# Mutations at the interface of a minibinder and a bacterial DUF4440 protein

A tryptophan on a β-strand, its backbone open to hydrogen bonding, marks one edge of the binding site on the target, a bacterial DUF4440 domain-containing protein. Beside it lies a largely helical surface of leucines, alanines and glycines, interspersed with polar and charged residues. The binder is a helical minibinder of 70 residues.

Target sequence: MMKTRVLVCLLWLVGSLAHAQNSAASAQASESLLIALENGWNQAQLHHDSKALDGLVADTFISTDNDGTFMTKAQFLADNADRSYAPSLMTNSDERIFLYGNVAVVAGIYHAKGLNKGKPFDHYGRFTDTWAYLNGKWLCVATHTSALKKKP

Starting binder sequence: VSDSSDSINGVSEAAIRRYIAILRAGGQNDVDTLLRLVRGQVDEHAEKHPEDATLSDDEVDARILALIRA

The two are predicted to dock like this:
């Protein structure tokens, strides 16, 4: 066997195996990571921890809602600090994760309940979050939320 | 007995180590950010299971920081 052919075959086989293993490990780690980040997001909102939330979203982050509300990152963090919205529960379910290399989309159902300006609320919504790997860190670049008309 | 050495307010140290490792793999390496995110998970459990919340805030922070630095 020629040394050049052996090196090419070994590099190709090692590259293919390493790529397949890295893709499988990366996909699993990326899915677990995105679930962990979404859970961290809910905790930051539940406790009005805008410093934690700042660490989860990109500088270019935008938020849109089903009523046409649009927020920049600064507006979103300021809104999170407003304690007149006082959730006692924020959980996600039915998460679907779609990986596109350095971009990911997470869609799911959120359940939020608590007090808003002293009035009880209990609602479900659909979220769609776009995450990007930016300068060595996964950060949310966009969120959209819409209310569910019926409990899931 | 083994629960106090293997858990922080009812959350296993193994689960916390895994959560930290997952966050680090995604580029979350700032110690304060890691502490805040881990506290969120531990505090959520304590809110649901107050019988497990046996440590002071300072003790919880110290134990989580030890896992972050490990």
């Amino acid at each position: 066997m020629m040394k050049t052919r052996v090196l090419v075959c070994l590099l190709w086989l090692v590259g293919s195996l390493a790529h397949a293993q890295n893709s499988a490990a990366s996909a699993q780690a990326s899915e677990s990571l995105l679930i962990a980040l979404e859970n961290g997001w809910n905790q930051a909102q539940l406790h009005h921890d805008s410093k934690a939330l700042d660490g989860l979203v990109a500088d270019t982050f935008i938020s849109t809602d089903n009523d046409g509300t649009f927020m920049t990152k600064a507006q979103f963090l300021a809104d999170n600090a407003d304690r007149s919205y006082a959730p006692s529960l924020m959980t996600n379910s039915d998460e679907r994760i779609f990986l596109y290399g350095n971009v990911a989309v997470v869609a799911g159902i959120y359940h939020a309940k608590g007090l808003n300006k002293g009035k009880p609320f209990d609602h479900y919504g659909r979220f769609t979050d776009t995450w990007a790997y930016l300068n060595g860190k996964w950060l949310c670049v966009a969120t959209h939320t819409s209310a569910l008309k019926k409990k899931p | 007995v083994s629960d106090s050495s293997d858990s922080i307010n009812g959350v296993s140290e193994a689960a916390i180590r895994r959560y930290i490792a997952i966050l680090r793999a995604g580029g979350q390496n700032d110690v304060d950010t890691l502490l805040r995110l881990v506290r969120g998970q531990v505090d959520e459990h304590a809110e649901k299971h107050p019988e497990d919340a046996t440590l002071s805030d300072d003790e919880v922070d110290a134990r989580i920081l030890a896992l972050i630095r490990a």

All structures are predictions, and effects on binding are computed from the modelled interfaces rather than measured. Each mutant is made from, and compared with, the best design so far, called the template.

## L23H

With L23H, the binder is predicted to bind the target far less tightly. Leu23, in the binder's first helix, lightly touches target Leu33, Ala36 and Leu37. With histidine there, the complex cannot be modelled with confidence. A polar ring is probably a poor match for this aliphatic patch, and Leu23 stays.

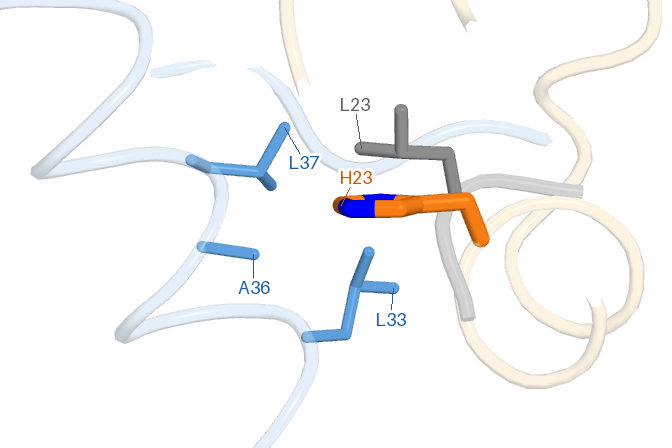
L23H beside target Leu33, Ala36 and Leu37, with the old side chain in gray, the new one in orange and target residues in blue. Each close-up shows one of several predicted models, with close polar atoms joined by dashes; the text follows the consensus of the predictions, so the two can differ.

## G40F

Against the target, the G40F form is predicted to perform far better than the template. Gly40, in the binder's second helix, only grazes target Gln43, whereas phenylalanine packs against Gln43, Ala44, His47, Asp49 and Ala52. The binder shifts its pose, and its Gln28 loses packing with target Lys137. The ring likely covers surface that glycine leaves bare, outweighing that loss. This mutant becomes the template.

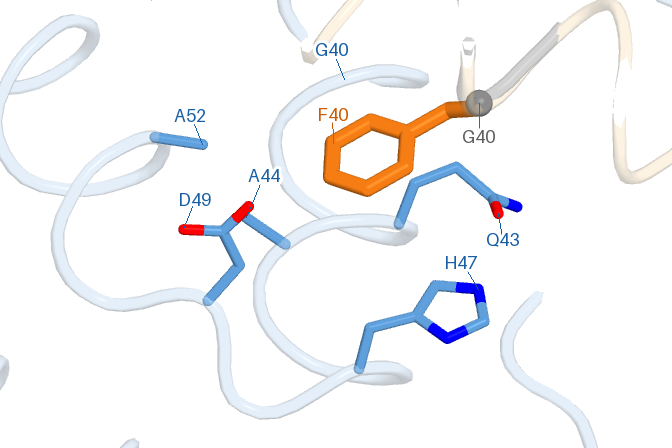
G40F with target Gln43, Ala44, His47, Asp49 and Ala52, the old binder laid onto the new pose.

## Y19M and Q41E

Y19M and Q41E, applied together, yield a much looser binder in the prediction. Tyr19, in the binder's first helix, rests against target Ala36, while methionine finds no lasting contact. In the second helix, Glu41 forms a hydrogen bond with target Asn39, which Gln41 only brushes, and the pose shifts. Lost aromatic packing may outweigh the new bond, but the added charge could also be responsible. Neither mutation is kept.

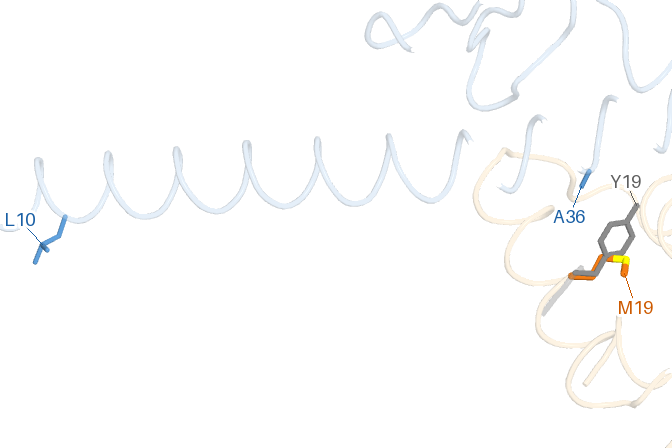
Y19M with target Leu10 and Ala36.

## E44W

For E44W, the computed result is binding greatly weakened relative to the template. Glu44, in the binder's second helix, has only marginal contact with target Gln43 in the template, and the mutant has no reliable placement on the target. So slight a contact does not explain the loss, although the bulk of the indole or the removal of charge may matter. Glu44 is retained.

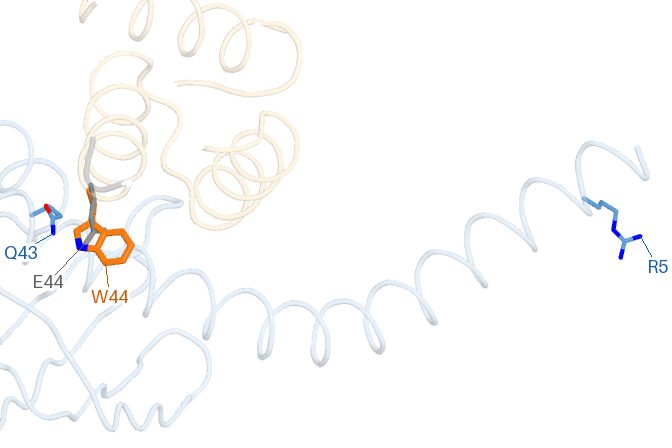
E44W with target Arg5 and Gln43.

## L23Y and F40Q

With L23Y and F40Q, the binder is expected to hold the target far less tightly. In the template, Leu23 skims target Leu33, Ala36 and Leu37, and Phe40 fills the patch around target Ala44 and His47. The mutant gives no trustworthy complex. Tyrosine may be too large or polar for the first site, and glutamine gives up the ring at the second, but their effects cannot be separated. Both are discarded.

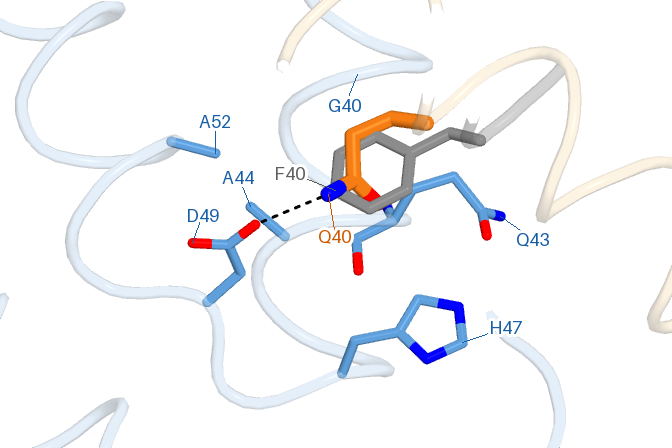
F40Q with target Gln43, Ala44, His47, Asp49 and Ala52.

## I22L and Q28Y

The form carrying I22L and Q28Y performs far better than the template in the modelled complex. Leu22, in the binder's first helix, lies against target Ser32 and Leu33 just as isoleucine does. In the following loop, Gln28 hydrogen-bonds to the backbone of target Gly55. Tyr28 instead packs against target Leu37, Leu56 and Lys137 and hydrogen-bonds to the backbone of Trp138, the strand tryptophan.

Tyrosine suits such a site because it combines a broad nonpolar face with the ability to hydrogen-bond. The contacts suggest that it contributes, but neither mutation is tested alone. Both enter the template alongside G40F.

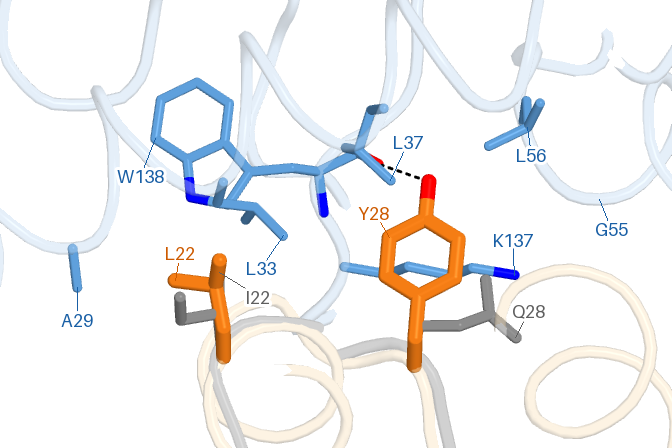
Q28Y and I22L with target Ala29, Leu33, Leu37, Gly55, Leu56, Lys137 and Trp138.

## F40L

F40L, applied to this template, yields a binder predicted to be looser. Leucine keeps the packing against target Gln43, Ala44 and His47 but not against Asp49 and Ala52, and binder Arg36 also stops packing against Asp49. Binder Leu37, Gln41 and Glu44 gain contacts with target Leu56, Asn39 and Gln43, respectively, without making up the difference. The reach of the flat ring seems to matter beyond its hydrophobicity, and Phe40 stays.

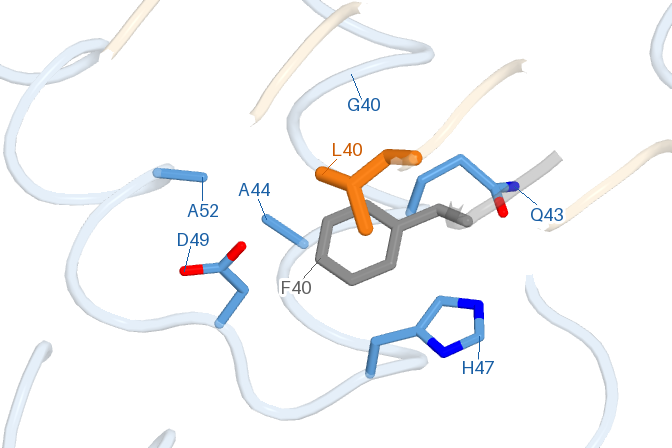
F40L with target Gln43, Ala44, His47, Asp49 and Ala52.

## L23Q

For L23Q, predicted binding is sharply weakened relative to the template. Binder Leu23 now just reaches target Leu33 and Leu37, and glutamine leaves the binding mode uncertain. As with histidine and tyrosine, a polar group replaces a purely aliphatic side chain. Leucine may help seat the first helix against a nonpolar surface or support the binder's own fold, and it is kept.

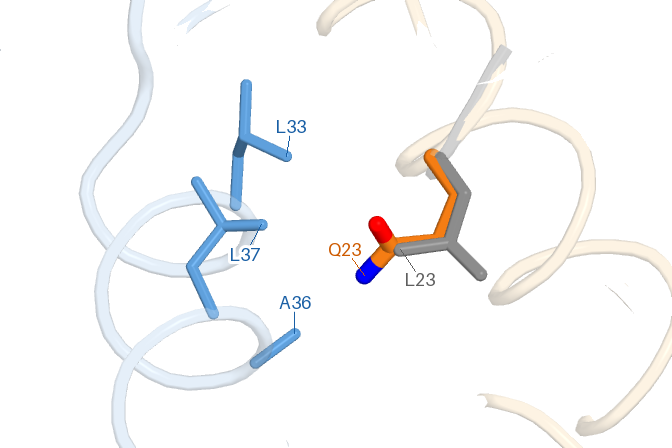
L23Q with target Leu33, Ala36 and Leu37.

## E44Y

With E44Y, the modelled binder holds the target much less tightly. Tyrosine grazes target Gln43 as glutamate does, and binder Tyr19 even gains packing against target Ala36, so the contacts do not account for the result. Since tryptophan also fares badly here, the charge or helix-forming tendency of glutamate may be what counts. The template is unchanged.

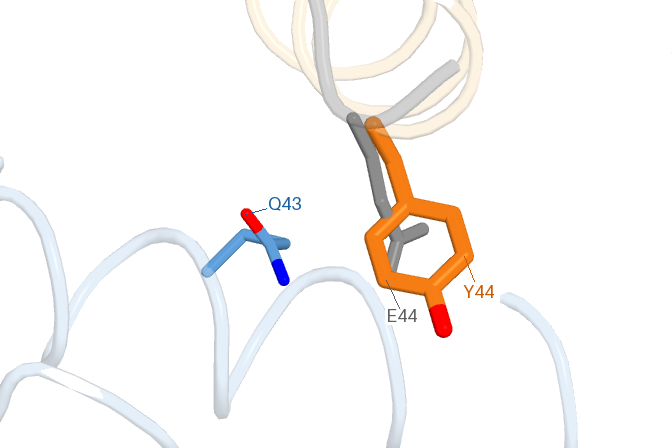
E44Y with target Gln43.

## G26D and F40M

Against the target, the form with G26D and F40M is predicted to perform far worse than the template. Gly26 ends the binder's first helix and makes a backbone-to-backbone hydrogen bond with target Trp138, while Phe40 covers the patch around target His47. No dependable pose emerges for the mutant. Aspartate may hinder the close approach of the two backbones, and flexible methionine may replace the ring poorly. Either could dominate, and neither is carried forward.

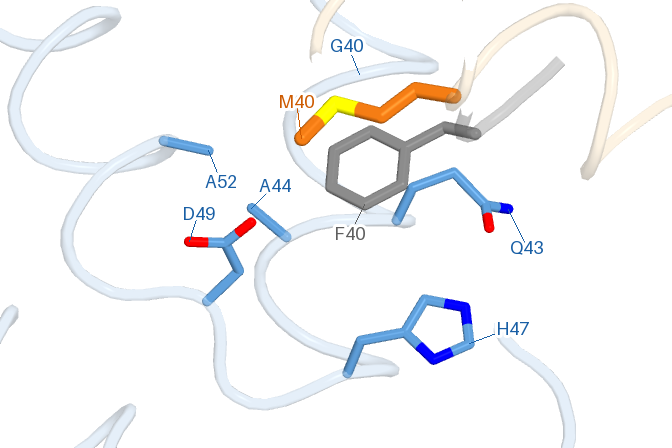
F40M with target Gln43, Ala44, His47, Asp49 and Ala52.

## Y19F and R36A

Y19F and R36A together yield a binder computed to be looser than the template. Arg36, in the binder's second helix, packs against target Asp49, Lys51 and Ala52 and forms a salt bridge with Asp49, despite the nearby positive charge of Lys51. Alanine keeps only faint contact with Asp49 and Ala52.

Binder Phe19 sits more closely against target Ala36 than Tyr19 does, and binder Glu44 gains a hydrogen bond to target Asn39. Losing the arginine's contacts is a plausible cause of the decline, although the paired mutations leave this unproven. Both are dropped.

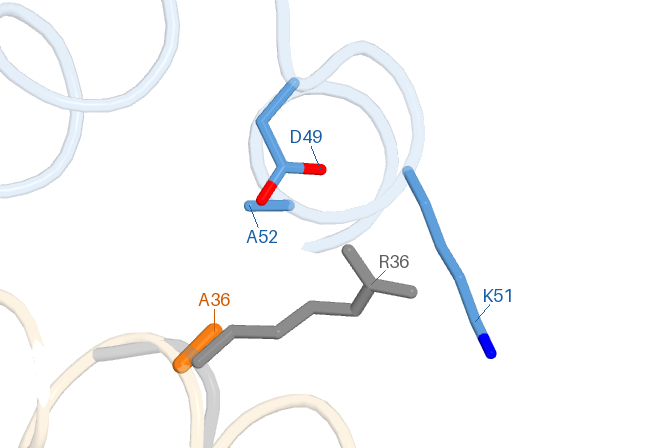
R36A with target Asp49, Lys51 and Ala52.

## G26R and G27Y

For G26R with G27Y, the prediction is binding far weaker than the template's. Binder Gly26 supplies the backbone hydrogen bond to target Trp138, and Gly27, in the adjoining loop, brushes target Gly136 and Lys137. The mutant cannot be placed with confidence. Glycine permits tight turns and close approaches, so large side chains may distort this corner. That would also fit G26D, though Gly26 is never changed alone. Both glycines remain.

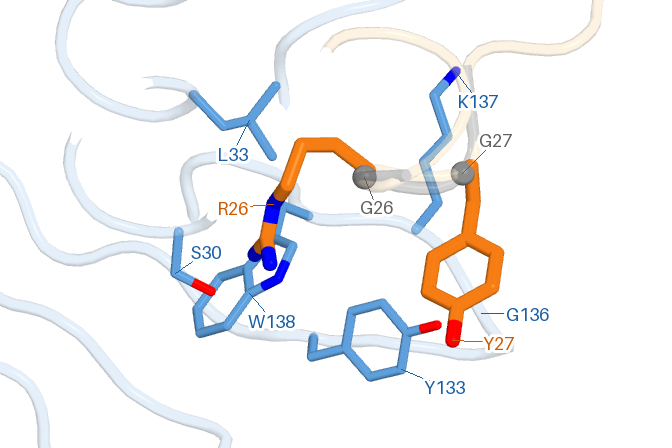
G26R and G27Y with target Ser30, Leu33, Tyr133, Gly136, Lys137 and Trp138, the mutant laid onto the earlier design's pose.

## L37Q

With L37Q, the binder is predicted to bind far less tightly. Leu37, in the binder's second helix, lightly touches target Gly40, and glutamine makes similarly slight contact with target Gly40 and Leu56. Binder Tyr19 gains packing against target Ala36, and binder Gln41 a hydrogen bond to target Asn39. These changes do not explain the loss, which may reflect the cost of burying an amide in nonpolar surroundings. The leucine stays.

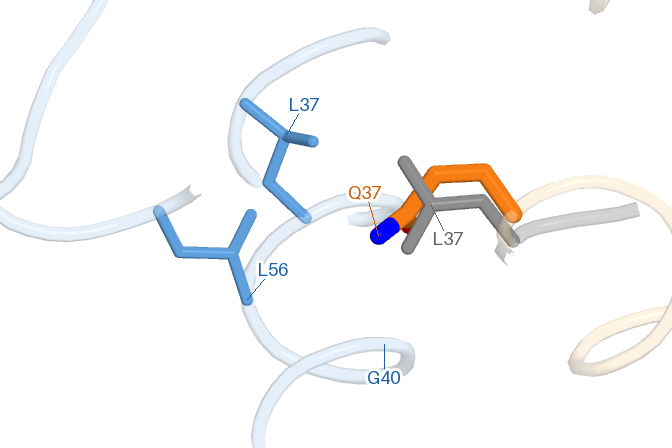
Binder mutation L37Q with target Leu37, Gly40 and Leu56.

## L22N

The L22N form is computed to perform far worse against the target than the template. Binder Leu22 packs against target Ser32 and Leu33, whereas the polar asparagine only skims these residues and Ala29. Across the interface, binder Arg36 loses its packing against target Asp49, Lys51 and Ala52. A branched hydrophobic residue at position 22 may therefore steady the binder as a whole. Leu22 is retained.

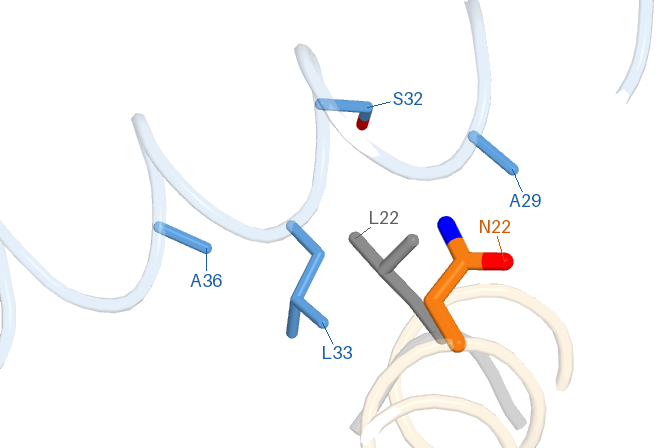
L22N with target Ala29, Ser32, Leu33 and Ala36.

## D43L

D43L, applied to this binder, yields tighter predicted binding. Asp43, in the binder's second helix, has no persistent contact with the target. Leucine just reaches target His47, and binder Leu37 now packs against target Leu56. The direct contact is small, so the gain may also come from leucine's stronger preference for helices or from removing a charge near binder Phe40. This mutant becomes the template.

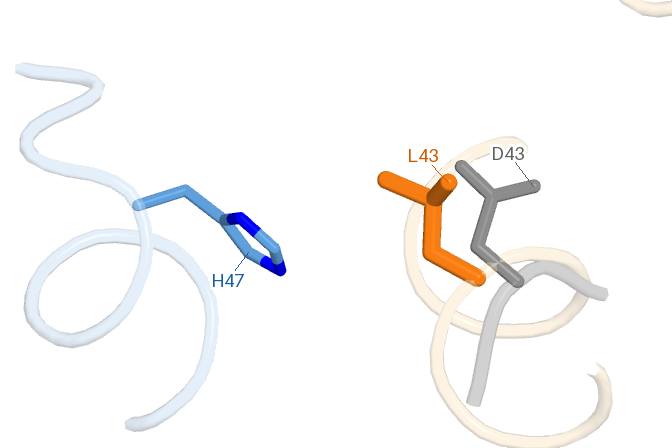
D43L with target His47.

## D61S

For D61S, computed binding is essentially unchanged relative to the template. Position 61 lies in the binder's third helix, where neither aspartate nor serine keeps contact with the target. Binder Tyr19 gains packing against target Ala36 with no evident benefit. The result fits a position outside the interface, and the mutation is not adopted.

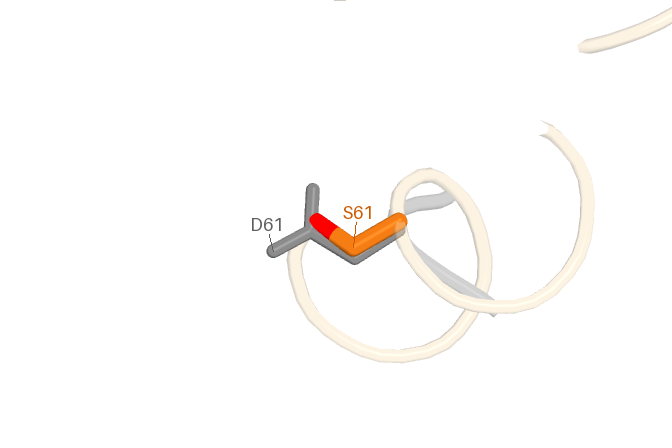
D61S, with no target residue close enough to be drawn.

## The final design and what the target favors

The best design overall carries I22L, Q28Y, G40F and D43L. It is predicted to bind far better than the starting binder, and its interface is modelled with confidence.

Final binder sequence: VSDSSDSINGVSEAAIRRYIALLRAGGYNDVDTLLRLVRFQVLEHAEKHPEDATLSDDEVDARILALIRA

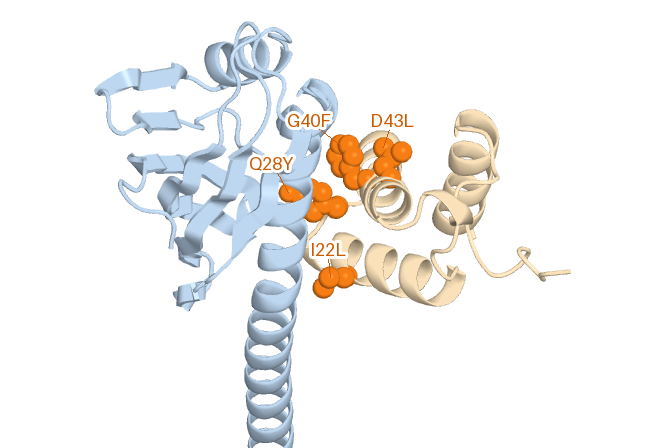
The whole final complex, with the target in pale blue, the binder in pale orange and side chains that differ from the start as orange spheres.

The predictions favor a binder with two aromatic anchors. Phenylalanine at position 40 spans target Gln43, Ala44, His47, Asp49 and Ala52, a patch that leucine covers less fully. Tyrosine at position 28, introduced together with Leu22, lies against target Leu37, Leu56, Lys137 and Trp138. Both it and binder Gly26 hydrogen-bond to the Trp138 backbone.

Around these anchors, the models prefer leucine at binder positions 22, 23, 37 and 43, even where direct contact is light. Polar residues complete the interface: binder Arg36 pairs with target Asp49, and binder Gln41 and Glu44 hydrogen-bond to target Asn39.

The predictions argue against polar side chains at binder positions 22, 23 and 37, large aromatics at 44, and loss of the ring at 40. On the less certain evidence of paired mutations, they also favor keeping the binder's aromatic residue at 19, its arginine at 36 and its glycines at 26 and 27.